# Antibody substitutions against a DUF2795 domain

Our target is a DUF2795 domain-containing protein from Streptosporangiales.

Target sequence: MAVVDPIRVEDALTRFPYPGRREQLQDHARRTGAGDDVVAALGAIPSGVYRSSAEVMRAVADDSDPDVP

Starting antibody Fv, with each chain numbered sequentially: VH: QVQLVQSGAEVKKPGSSVKVSCKASGGTISISRISWVRQAPGQGLEWMGWIFSILGATNYAQKFQGRVIITADESSNTAYMELNSLKSEDTAVYYCAKSLNRLVRNVIILTSQALPIWGQGTMVTVSS VL: DIVLTQTPLSLPVSLGDQASISCRSSQSLEYFFYLQALHWYLQKPGQSPKLLIYKVSKRASGVPDRFSGSGSGTDFTLKISRVEAEDLGVYFCSQDFYNSPETFGAGTKLELK

The two are predicted to dock like this:
């Protein structure tokens, strides 16, 4: 189980050439030296095309907790 | 539903210690921050510290540093707050509260640390 | 520590009134452009605090839509469109910016005239 601060995800997407798909975001994070935990967090967002870092960070920061209805 | 149930009221003498328990049911304490907040009679809320067991992390308010110890026992799903060297001004209701975290596909994402779930409170009275 | 200043400290109302409570932070609470670590709680007499609004404007489960939150940066507002008797009590704002020490405002007591 990985625990990730969203700011680390945003840092890993520096200079990403938007638009891009989830998998391209993950590949970019790997190339920038992000940890496996950051790459896993990007893999947890819905599939689709993301047009900005803001759109990605909204997807990452969904605050639903499975222990709370 | 997640619920937090705290240990019962205590009456203590100055200089002694108190340890309040906070048992969770319907959810696990290790994957979220458990905060301890106290309220003196007629006063506002005062944050004391939190524990985030999965990170192995604690954080204490500077006012309580050196006097407070917050721990968790995952096997009993219970958090504890111990306050040492009690004074009369420590008379208060002590609350535990559980934060929100997002869990998706074995990834916990630290977003909001709002406290949707509170224990019932434990009155601690310090008198000579 | 981040200081939260609530105004007013006491807010006398009649049932059915609109109510507005301000919380001002000593520094910006904007984590990302949409993640602001400002939350609102209601404590009714003899009860534990209850989360009303989190992340500025999101209503917690079971909170009626007469409650709304707004604001950004350092200035935040909680509004109640029509006060009901069950809304009486003390309102606290709180923050948890960057896992810094959590802090609370001093509280605003919503009470009948």
């Amino acid at each position: 189980m990985a625990v990730v601060d969203p700011i680390r995800v945003e840092d890993a997407l520096t200079r990403f050439p938007y638009p891009g798909r989830r998998e391209q975001l993950q590949d970019h994070a790997r190339r920038t030296g992000a940890g496996d935990d950051v790459v896993a967090a990007l893999g947890a967002i819905p599939s689709g095309v993301y047009r900005s870092s803001a759109e990605v960070m909204r997807a990452v920061a969904d605050d639903s907790d499975p222990d709370v209805p | 539903q997640v619920q937090l149930v705290q240990s019962g009221a205590e009456v203590k003498k100055p200089g002694s210690s108190v340890k309040v328990s906070c048992k969770a049911s319907g959810g696990t304490i290790s994957i979220s921050r458990i905060s301890w907040v106290r309220q003196a009679p007629g006063q506002g809320l005062e944050w004391m510290g939190w524990i985030f067991s999965i990170l192995g992390a604690t954080n204490y308010a500077q006012k309580f540093q050196g006097r407070v110890i917050i721990t968790a026992d995952e096997s009993s799903n219970t958090a504890y707050m111990e306050l040492n060297s009690l004074k009369s001004e420590d008379t208060a209701v002590y609350y535990c509260a559980k934060s929100l975290n997002r869990l998706v596909r074995n990834v916990i994402i630290l977003t909001s640390q709002a406290l949707p779930i509170w224990g019932q409170g434990t009155m601690v009275t310090v008198s000579s | 520590d981040i200081v939260l200043t609530q105004t007013p400290l006491s807010l006398p109302v009649s049932l059915g009134d609109q109510a507005s409570i301000s919380c001002r932070s000593s520094q910006s609470l904007e984590y990302f452009f949409y993640l602001q670590a400002l939350h609102w709680y209601l404590q009714k007499p003899g009860q534990s605090p209850k989360l009303l609004i989190y992340k500025v404007s999101k209503r917690a489960s079971g909170v009626p839509d007469r409650f709304s939150g707004s604001g950004s940066g350092t200035d935040f507002t909680l509004k109640i469109s029509r006060v009901e008797a069950e809304d009486l009590g003390v309102y606290f704002c709180s923050q948890d910016f960057y896992n810094s020490p959590e802090t609370f405002g001093a509280g605003t007591k919503l009470e009948l005239k």

Every structure and every change in binding we discuss is a computer prediction, with no measurement behind it.

## 1. H:Leu103 to Ile and L:Tyr31 to Arg

We begin with a substitution in each antibody chain, marked H: for heavy and L: for light. Residues without a prefix belong to the target. H:Leu103, in CDR-H3, rests against Met1, while L:Tyr31, in CDR-L1, only grazes Asp5 and Ile7. We take H:Leu103 to Ile and L:Tyr31 to Arg.

The design ranks about level with the start, which remains our working design. The isoleucine just brushes Met1 and Pro66, the arginine finds no lasting partner, and L:Tyr34 loses touch with Arg58. Perhaps these contacts are too peripheral to matter much.

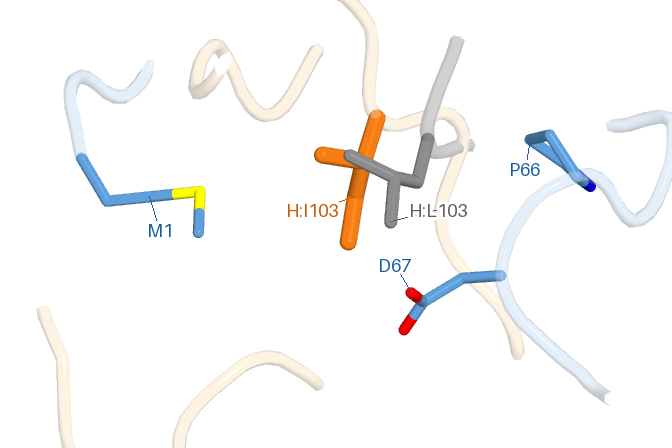
H:Leu103 to Ile near Met1, Pro66 and Asp67, with the old side chain in gray, the new one in orange and target residues in blue. Throughout, dashed lines are the polar contacts of just the one model drawn; the discussion ignores those that don't recur across predictions.

## 2. H:Arg102 to Lys

Next door in CDR-H3, H:Arg102 hydrogen-bonds to the backbone of Ala59, Val60 and Asp62 and lies against Asp63. This is where a target helix ends, a place where exposed carbonyl oxygens generally welcome a positive group. The substitution is H:Arg102 to Lys.

Predicted binding is essentially unchanged, and we stay with the start. Lysine keeps the charge, which might account for the tie, but the modelled complex is too uncertain to tell us what it touches.

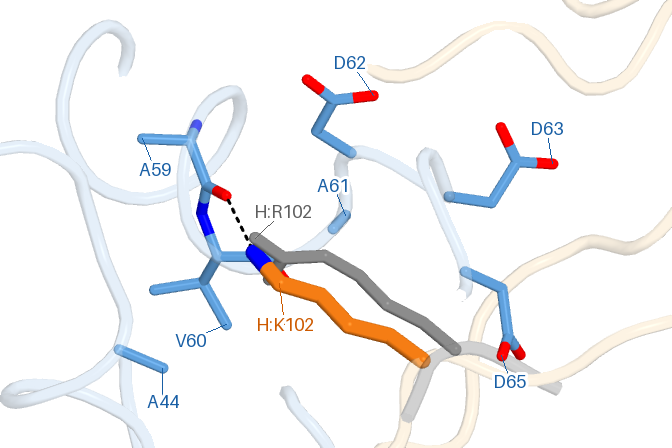
H:Arg102 to Lys, shown with target residues including Ala59, Val60, Asp62 and Asp63.

## 3. L:Tyr31 to His

Now we return to the tyrosine that skims Asp5 and Ile7. Changing L:Tyr31 to His puts a smaller, more polar ring there.

This design ranks much the same as the start, so the substitution is dropped. We have no reliable placement for the histidine, although a tie fits the idea that the tyrosine contributes little.

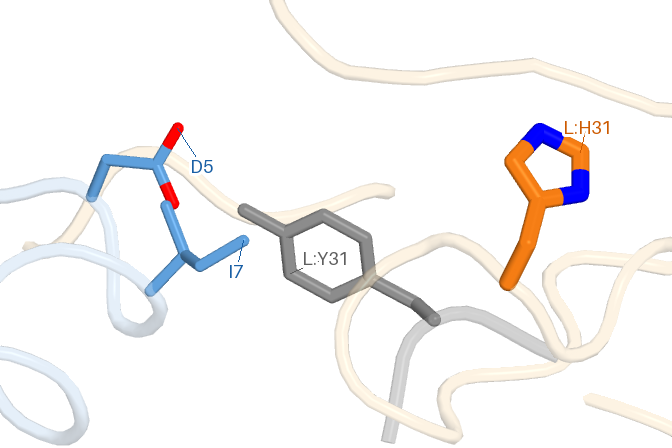
L:Tyr31 to His beside Asp5 and Ile7, with the variant overlaid on the earlier design's pose.

## 4. H:Arg102 to Lys and H:Leu103 to Ile

Here two familiar substitutions come together, H:Arg102 to Lys and H:Leu103 to Ile. The arginine holds the backbone at the helix end, and the leucine sits against Met1.

The pair is predicted to bind about as tightly as the start, and neither is kept. This time we can see the lysine, bonded to the backbone of Ala59 and Val60, while the isoleucine makes only glancing contact with Met1 and Asp65. Elsewhere, H:Val107 gains Asp37 and L:Phe33 gains Met57, but L:Tyr34 loses Arg58. The small gains and losses may simply cancel.

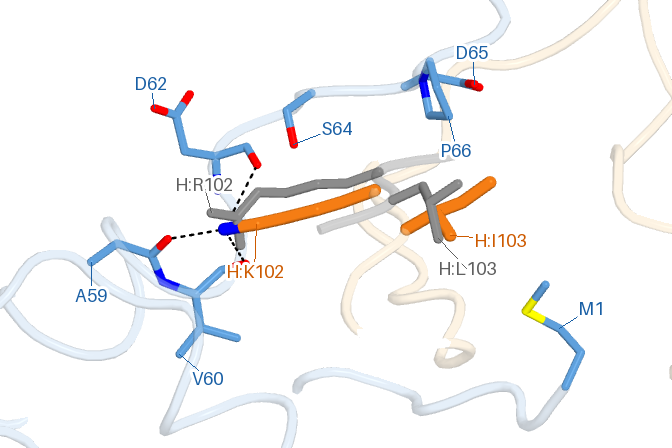
H:Arg102 to Lys and H:Leu103 to Ile, with target residues including Met1, Ala59, Val60 and Asp65.

## 5. H:Leu100 to Arg and L:Tyr31 to Arg

H:Leu100, early in CDR-H3, leans on Asp65 in the target's acidic tail. We change H:Leu100 to Arg, along with L:Tyr31 to Arg at the position that grazes Asp5 and Ile7.

This design ranks better and becomes the working design, carrying both arginines forward. H:Arg100 now lies against Asp67, and L:Arg31 against Ile7. A positive side chain plausibly suits an aspartate-rich tail better than leucine does, though no salt bridge appears here. Since neither substitution is tested alone, we cannot divide the credit.

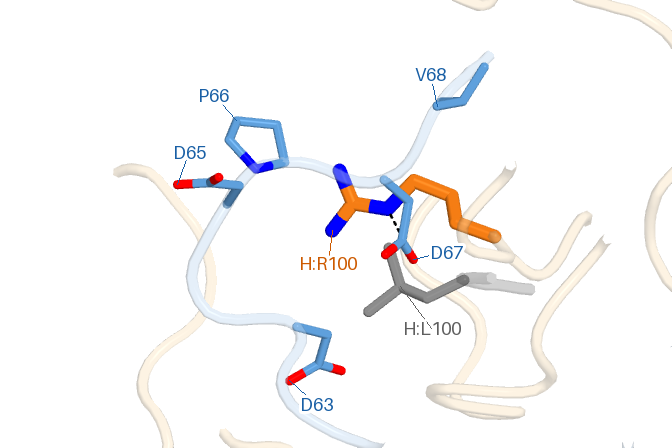
H:Leu100 to Arg beside the target's tail, including Asp63, Asp65 and Asp67.

## 6. L:Phe32 to Leu

In the working design, the ring of L:Phe32 in CDR-L1 covers Ile7 and Glu10, both on a helix near the target's N-terminus. Taking L:Phe32 to Leu gives us a smaller hydrophobic side chain.

The ranking hardly moves, and phenylalanine stays. Leucine gives up Ile7 and only just reaches Glu10. That so little follows suggests the ring is not a major anchor.

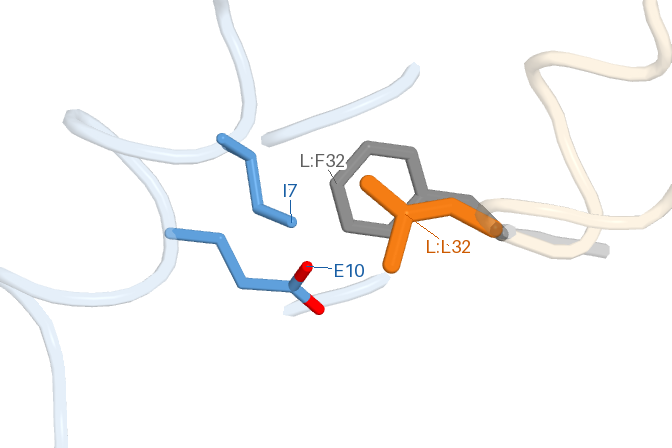
L:Phe32 to Leu next to Ile7 and Glu10.

## 7. H:Arg102 to Lys

We revisit H:Arg102 to Lys, now with the two added arginines in place. In this background, the only backbone hydrogen bond from H:Arg102 goes to Ala59.

The design is predicted to bind far more tightly, and it takes over as the working design. The lysine bonds to the backbone of Ala59, Val60 and Asp62. Beyond it, H:Thr111 gains a hydrogen bond to Asp63 and L:Tyr34 settles against Pro6 and Glu10, while H:Leu110 loses its packing against Val4.

A compact ammonium group may fit this cluster of carbonyls better than arginine's broad, flat tip. But remember that the same substitution made no difference in designs 2 and 4. The benefit seems to depend on the background, perhaps because arginine was already well engaged in the starting design.

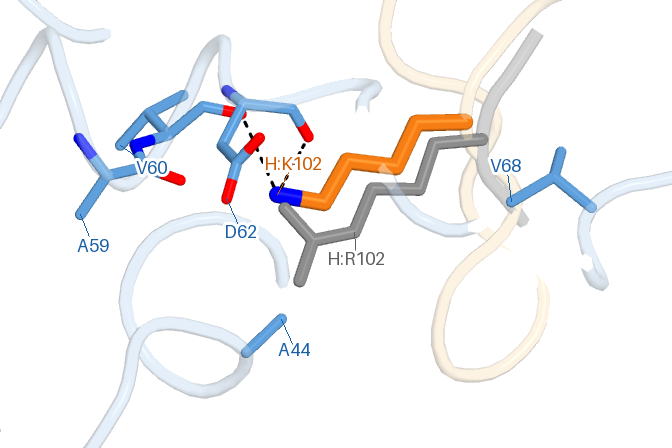
H:Arg102 to Lys among target residues including Ala59, Val60 and Asp62.

## 8. L:Phe32 to Leu and L:Leu35 to Ile

Back in CDR-L1, both L:Phe32 and L:Leu35 now press against Ile7. We change L:Phe32 to Leu and L:Leu35 to Ile.

The result ranks far worse, so the working design stands. L:Leu32 still reaches Ile7, but L:Ile35 leaves it and merely brushes Ala61. L:Tyr34 loses its hydrogen bond and packing with Glu10, and H:Thr111 its bond to Asp63. A new salt bridge from H:Arg100 to Asp67 and a contact between L:Phe33 and Glu10 apparently cannot compensate. This design alone does not tell us which substitution is responsible.

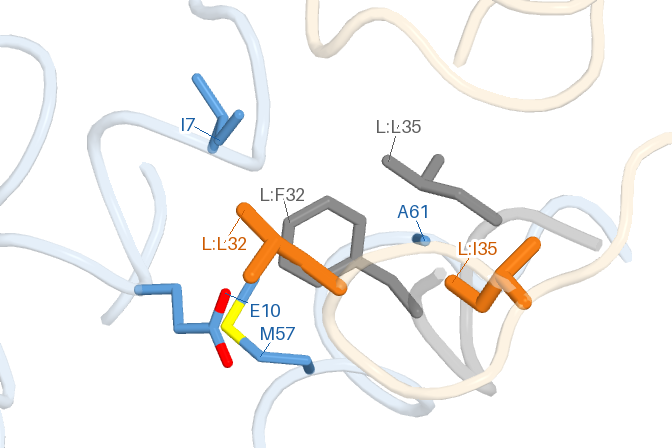
L:Leu35 to Ile and L:Phe32 to Leu near Ile7, Glu10, Met57 and Ala61, with the old binder overlaid on the new pose.

## 9. L:Leu35 to Ile

Now we take L:Leu35 to Ile by itself. The leucine touches Ile7, and its replacement has the same atoms, branched closer to the backbone.

Predicted binding is much weaker, and we keep leucine. The isoleucine sits against Ala61 instead of Ile7. Its neighbor L:Tyr34 loses Pro6 and the hydrogen bond to Glu10, and L:Phe33 loses Ala54, although H:Arg100 gains contact with Asp67. This substitution is therefore enough for a large loss, and could explain design 8. The likely lesson is that the side chain's shape helps position the surrounding loop.

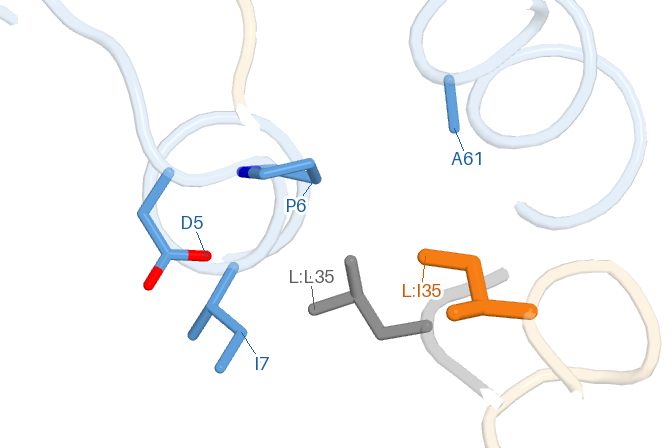
L:Leu35 to Ile with Asp5, Pro6, Ile7 and Ala61.

## 10. H:Thr111 to Arg

H:Thr111, late in CDR-H3, nestles against Ala61 and Asp63 and hydrogen-bonds to the aspartate. The substitution H:Thr111 to Arg brings a long, positive side chain to that spot.

It ranks far worse than the working design and is set aside. The arginine touches Ala61 but does not engage Asp63, and H:Lys102 loses its backbone bonds to Ala59, Val60 and Asp62. H:Val107 picks up Ala40 and Ala41, while H:Arg105 comes close to the like-charged Arg22. Arginine is probably too large here and disturbs the loop, so a nearby acid does not guarantee a salt bridge.

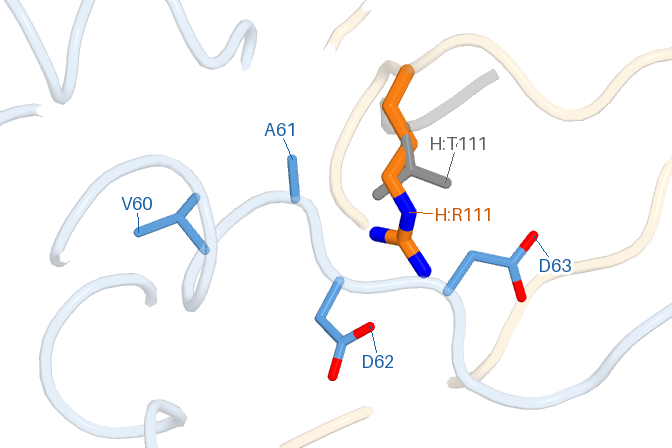
H:Thr111 to Arg beside Val60, Ala61, Asp62 and Asp63.

## 11. H:Lys98 to Tyr

At the base of CDR-H3, H:Lys98 has only a faint contact with Pro69, the target's last residue. We change H:Lys98 to Tyr.

This design is predicted to bind far more weakly, so lysine remains. The tyrosine makes no consistent target contact, and the pose shifts. H:Thr111 lets go of Asp63 and H:Leu110 of Asp5. There are gains too, with H:Arg100 forming a salt bridge to Asp67, H:Ile109 meeting Val60 and H:Leu110 meeting Val4. The lysine's own contact cannot explain such a loss. It may support the loop's shape, or its charge may help near the acidic tail.

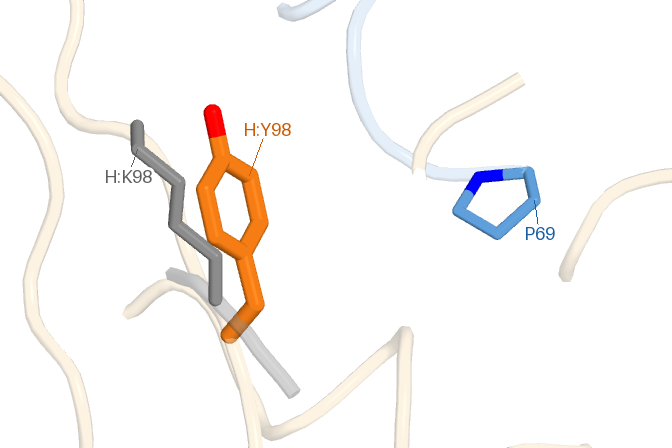
H:Lys98 to Tyr, shown with Pro69.

## 12. H:Thr111 to Val

We come back to the threonine that touches Ala61 and bonds to Asp63. Changing H:Thr111 to Val nearly preserves its shape while replacing the hydroxyl with a methyl group.

Valine ranks far worse, and the working design is unchanged. It keeps Ala61 but loses Asp63, which gains a salt bridge with L:Lys58. Among other rearrangements, H:Phe52 loses Val3, L:Tyr34 loses Pro6, and Ala54 passes from L:Phe33 to L:Tyr34. With both arginine and valine losing the bond to Asp63, we can infer that this position favors a small side chain bearing a hydroxyl.

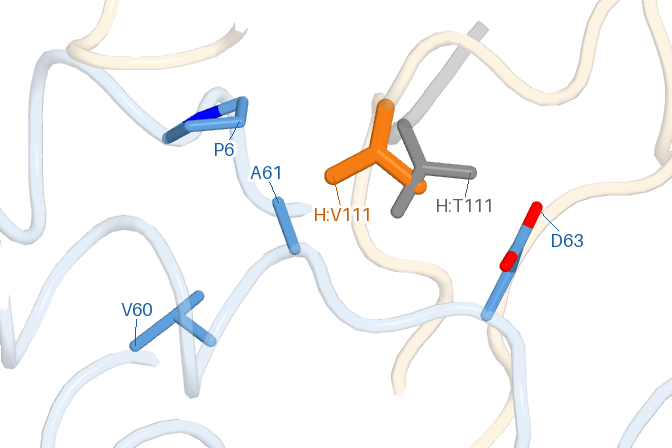
H:Thr111 to Val with Pro6, Val60, Ala61 and Asp63.

## 13. H:Asn106 to Asp and L:Tyr34 to Gly

H:Asn106 in CDR-H3 pairs backbone to backbone with Ala2, on the target's N-terminal strand. L:Tyr34 in CDR-L1 spans two helices, touching Pro6, Glu10, Met57 and Ala61 and hydrogen-bonding to Glu10. We take H:Asn106 to Asp and L:Tyr34 to Gly.

The design is predicted to bind much more weakly, and neither substitution goes forward. Its structure is too uncertain for us to read contacts. Glycine removes a well-connected side chain, and aspartate adds negative charge against an acidic target, so either or both could be responsible.

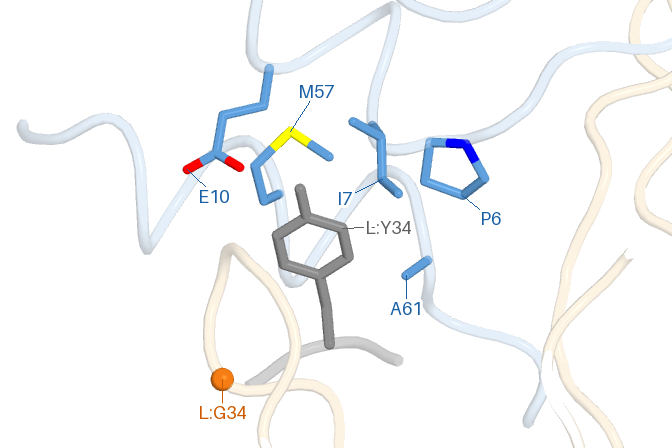
L:Tyr34 to Gly near Pro6, Ile7, Glu10, Met57 and Ala61, with the variant overlaid on the earlier design's pose.

## 14. H:Lys102 to His and H:Leu110 to Trp

H:Lys102 holds the backbone of Ala59, Val60 and Asp62. H:Leu110, also in CDR-H3, lies against Val3 and Asp5 and pairs with the backbone of Val4. The substitutions are H:Lys102 to His and H:Leu110 to Trp.

Together they rank far worse, and we discard them. Again there is no dependable pose. Histidine is shorter than lysine and mostly neutral, and tryptophan may crowd the strand pairing, but we cannot separate these possibilities.

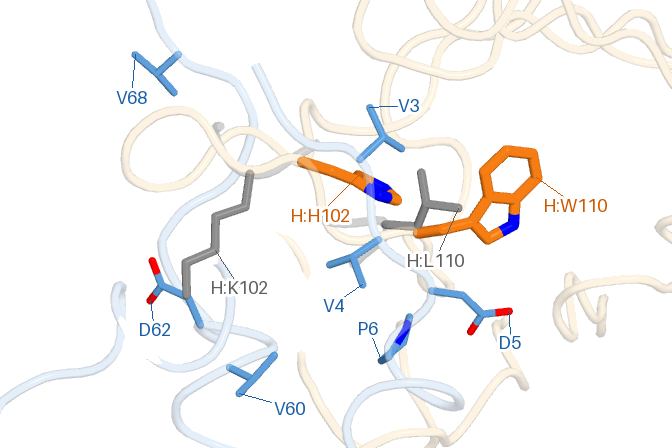
H:Leu110 to Trp and H:Lys102 to His, with target residues including Val3, Val4, Asp5, Val60 and Asp62.

## 15. L:Tyr34 to His

Here we change L:Tyr34 to His on its own. The tyrosine's ring lies among Pro6, Glu10, Met57 and Ala61, and it hydrogen-bonds to Glu10.

Predicted binding becomes far weaker, so tyrosine stays. Histidine holds no persistent contact with the target. L:Leu35 also loses Ile7, and L:Tyr54 its hydrogen bond to Asp63. New contacts appear, including H:Thr28 with Pro69 and H:Ile31 with Val68, which suggests a rearranged interface. A smaller ring probably cannot span both helices and reach Glu10, a reading that also fits the glycine in design 13.

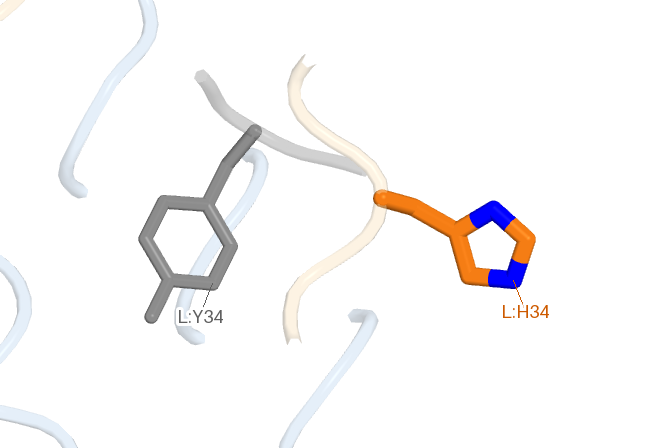
L:Tyr34 to His, with the old binder overlaid on the new pose and no target residue near enough to draw.

## What this target wants

The best overall is design 7, which carries H:Leu100 to Arg, H:Arg102 to Lys and L:Tyr31 to Arg. It ranks far better than the start, and its interface is predicted with confidence.

Its sequence is: VH: QVQLVQSGAEVKKPGSSVKVSCKASGGTISISRISWVRQAPGQGLEWMGWIFSILGATNYAQKFQGRVIITADESSNTAYMELNSLKSEDTAVYYCAKSRNKLVRNVIILTSQALPIWGQGTMVTVSS VL: DIVLTQTPLSLPVSLGDQASISCRSSQSLERFFYLQALHWYLQKPGQSPKLLIYKVSKRASGVPDRFSGSGSGTDFTLKISRVEAEDLGVYFCSQDFYNSPETFGAGTKLELK

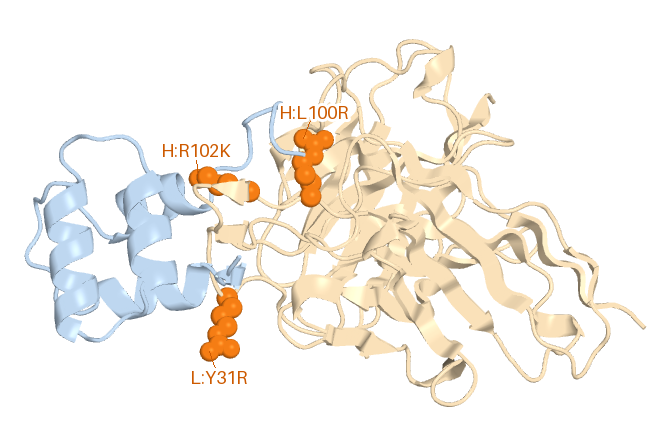
The whole final complex, with the target in pale blue, the binder in pale orange and side chains that differ from the start as orange spheres.

The predictions favor a CDR-H3 that pairs with the target's N-terminal strand, through the backbones of H:Asn106, H:Ile108 and H:Leu110 with Ala2 and Val4. Hydrophobic side chains, including H:Phe52, H:Ile54, H:Leu55, H:Leu103 and H:Ile108, cover Met1 and Val3. Most of these positions go untested, so their support comes from the modelled structure.

At the helix end around Ala59 to Asp62, the predictions favor lysine at H:102, at least with arginines at H:100 and L:31. Those arginines help as a pair, though neither holds a steady contact in the final complex. Asp63 is best served by the small hydroxyl side chain of H:Thr111, alongside a hydrogen bond from L:Tyr54 and a salt bridge from L:Lys55. In CDR-L1, the favored residues are tyrosine at L:34, spanning the helices and bonding to Glu10, and leucine at L:35, against Ile7.

The predictions argue against shrinking L:Tyr34, moving the branch of L:Leu35, replacing H:Thr111 with a bulky or nonpolar residue, and putting tyrosine in place of H:Lys98. Above all, they favor keeping the contacts to Glu10, Asp63 and the helix-end backbone intact together.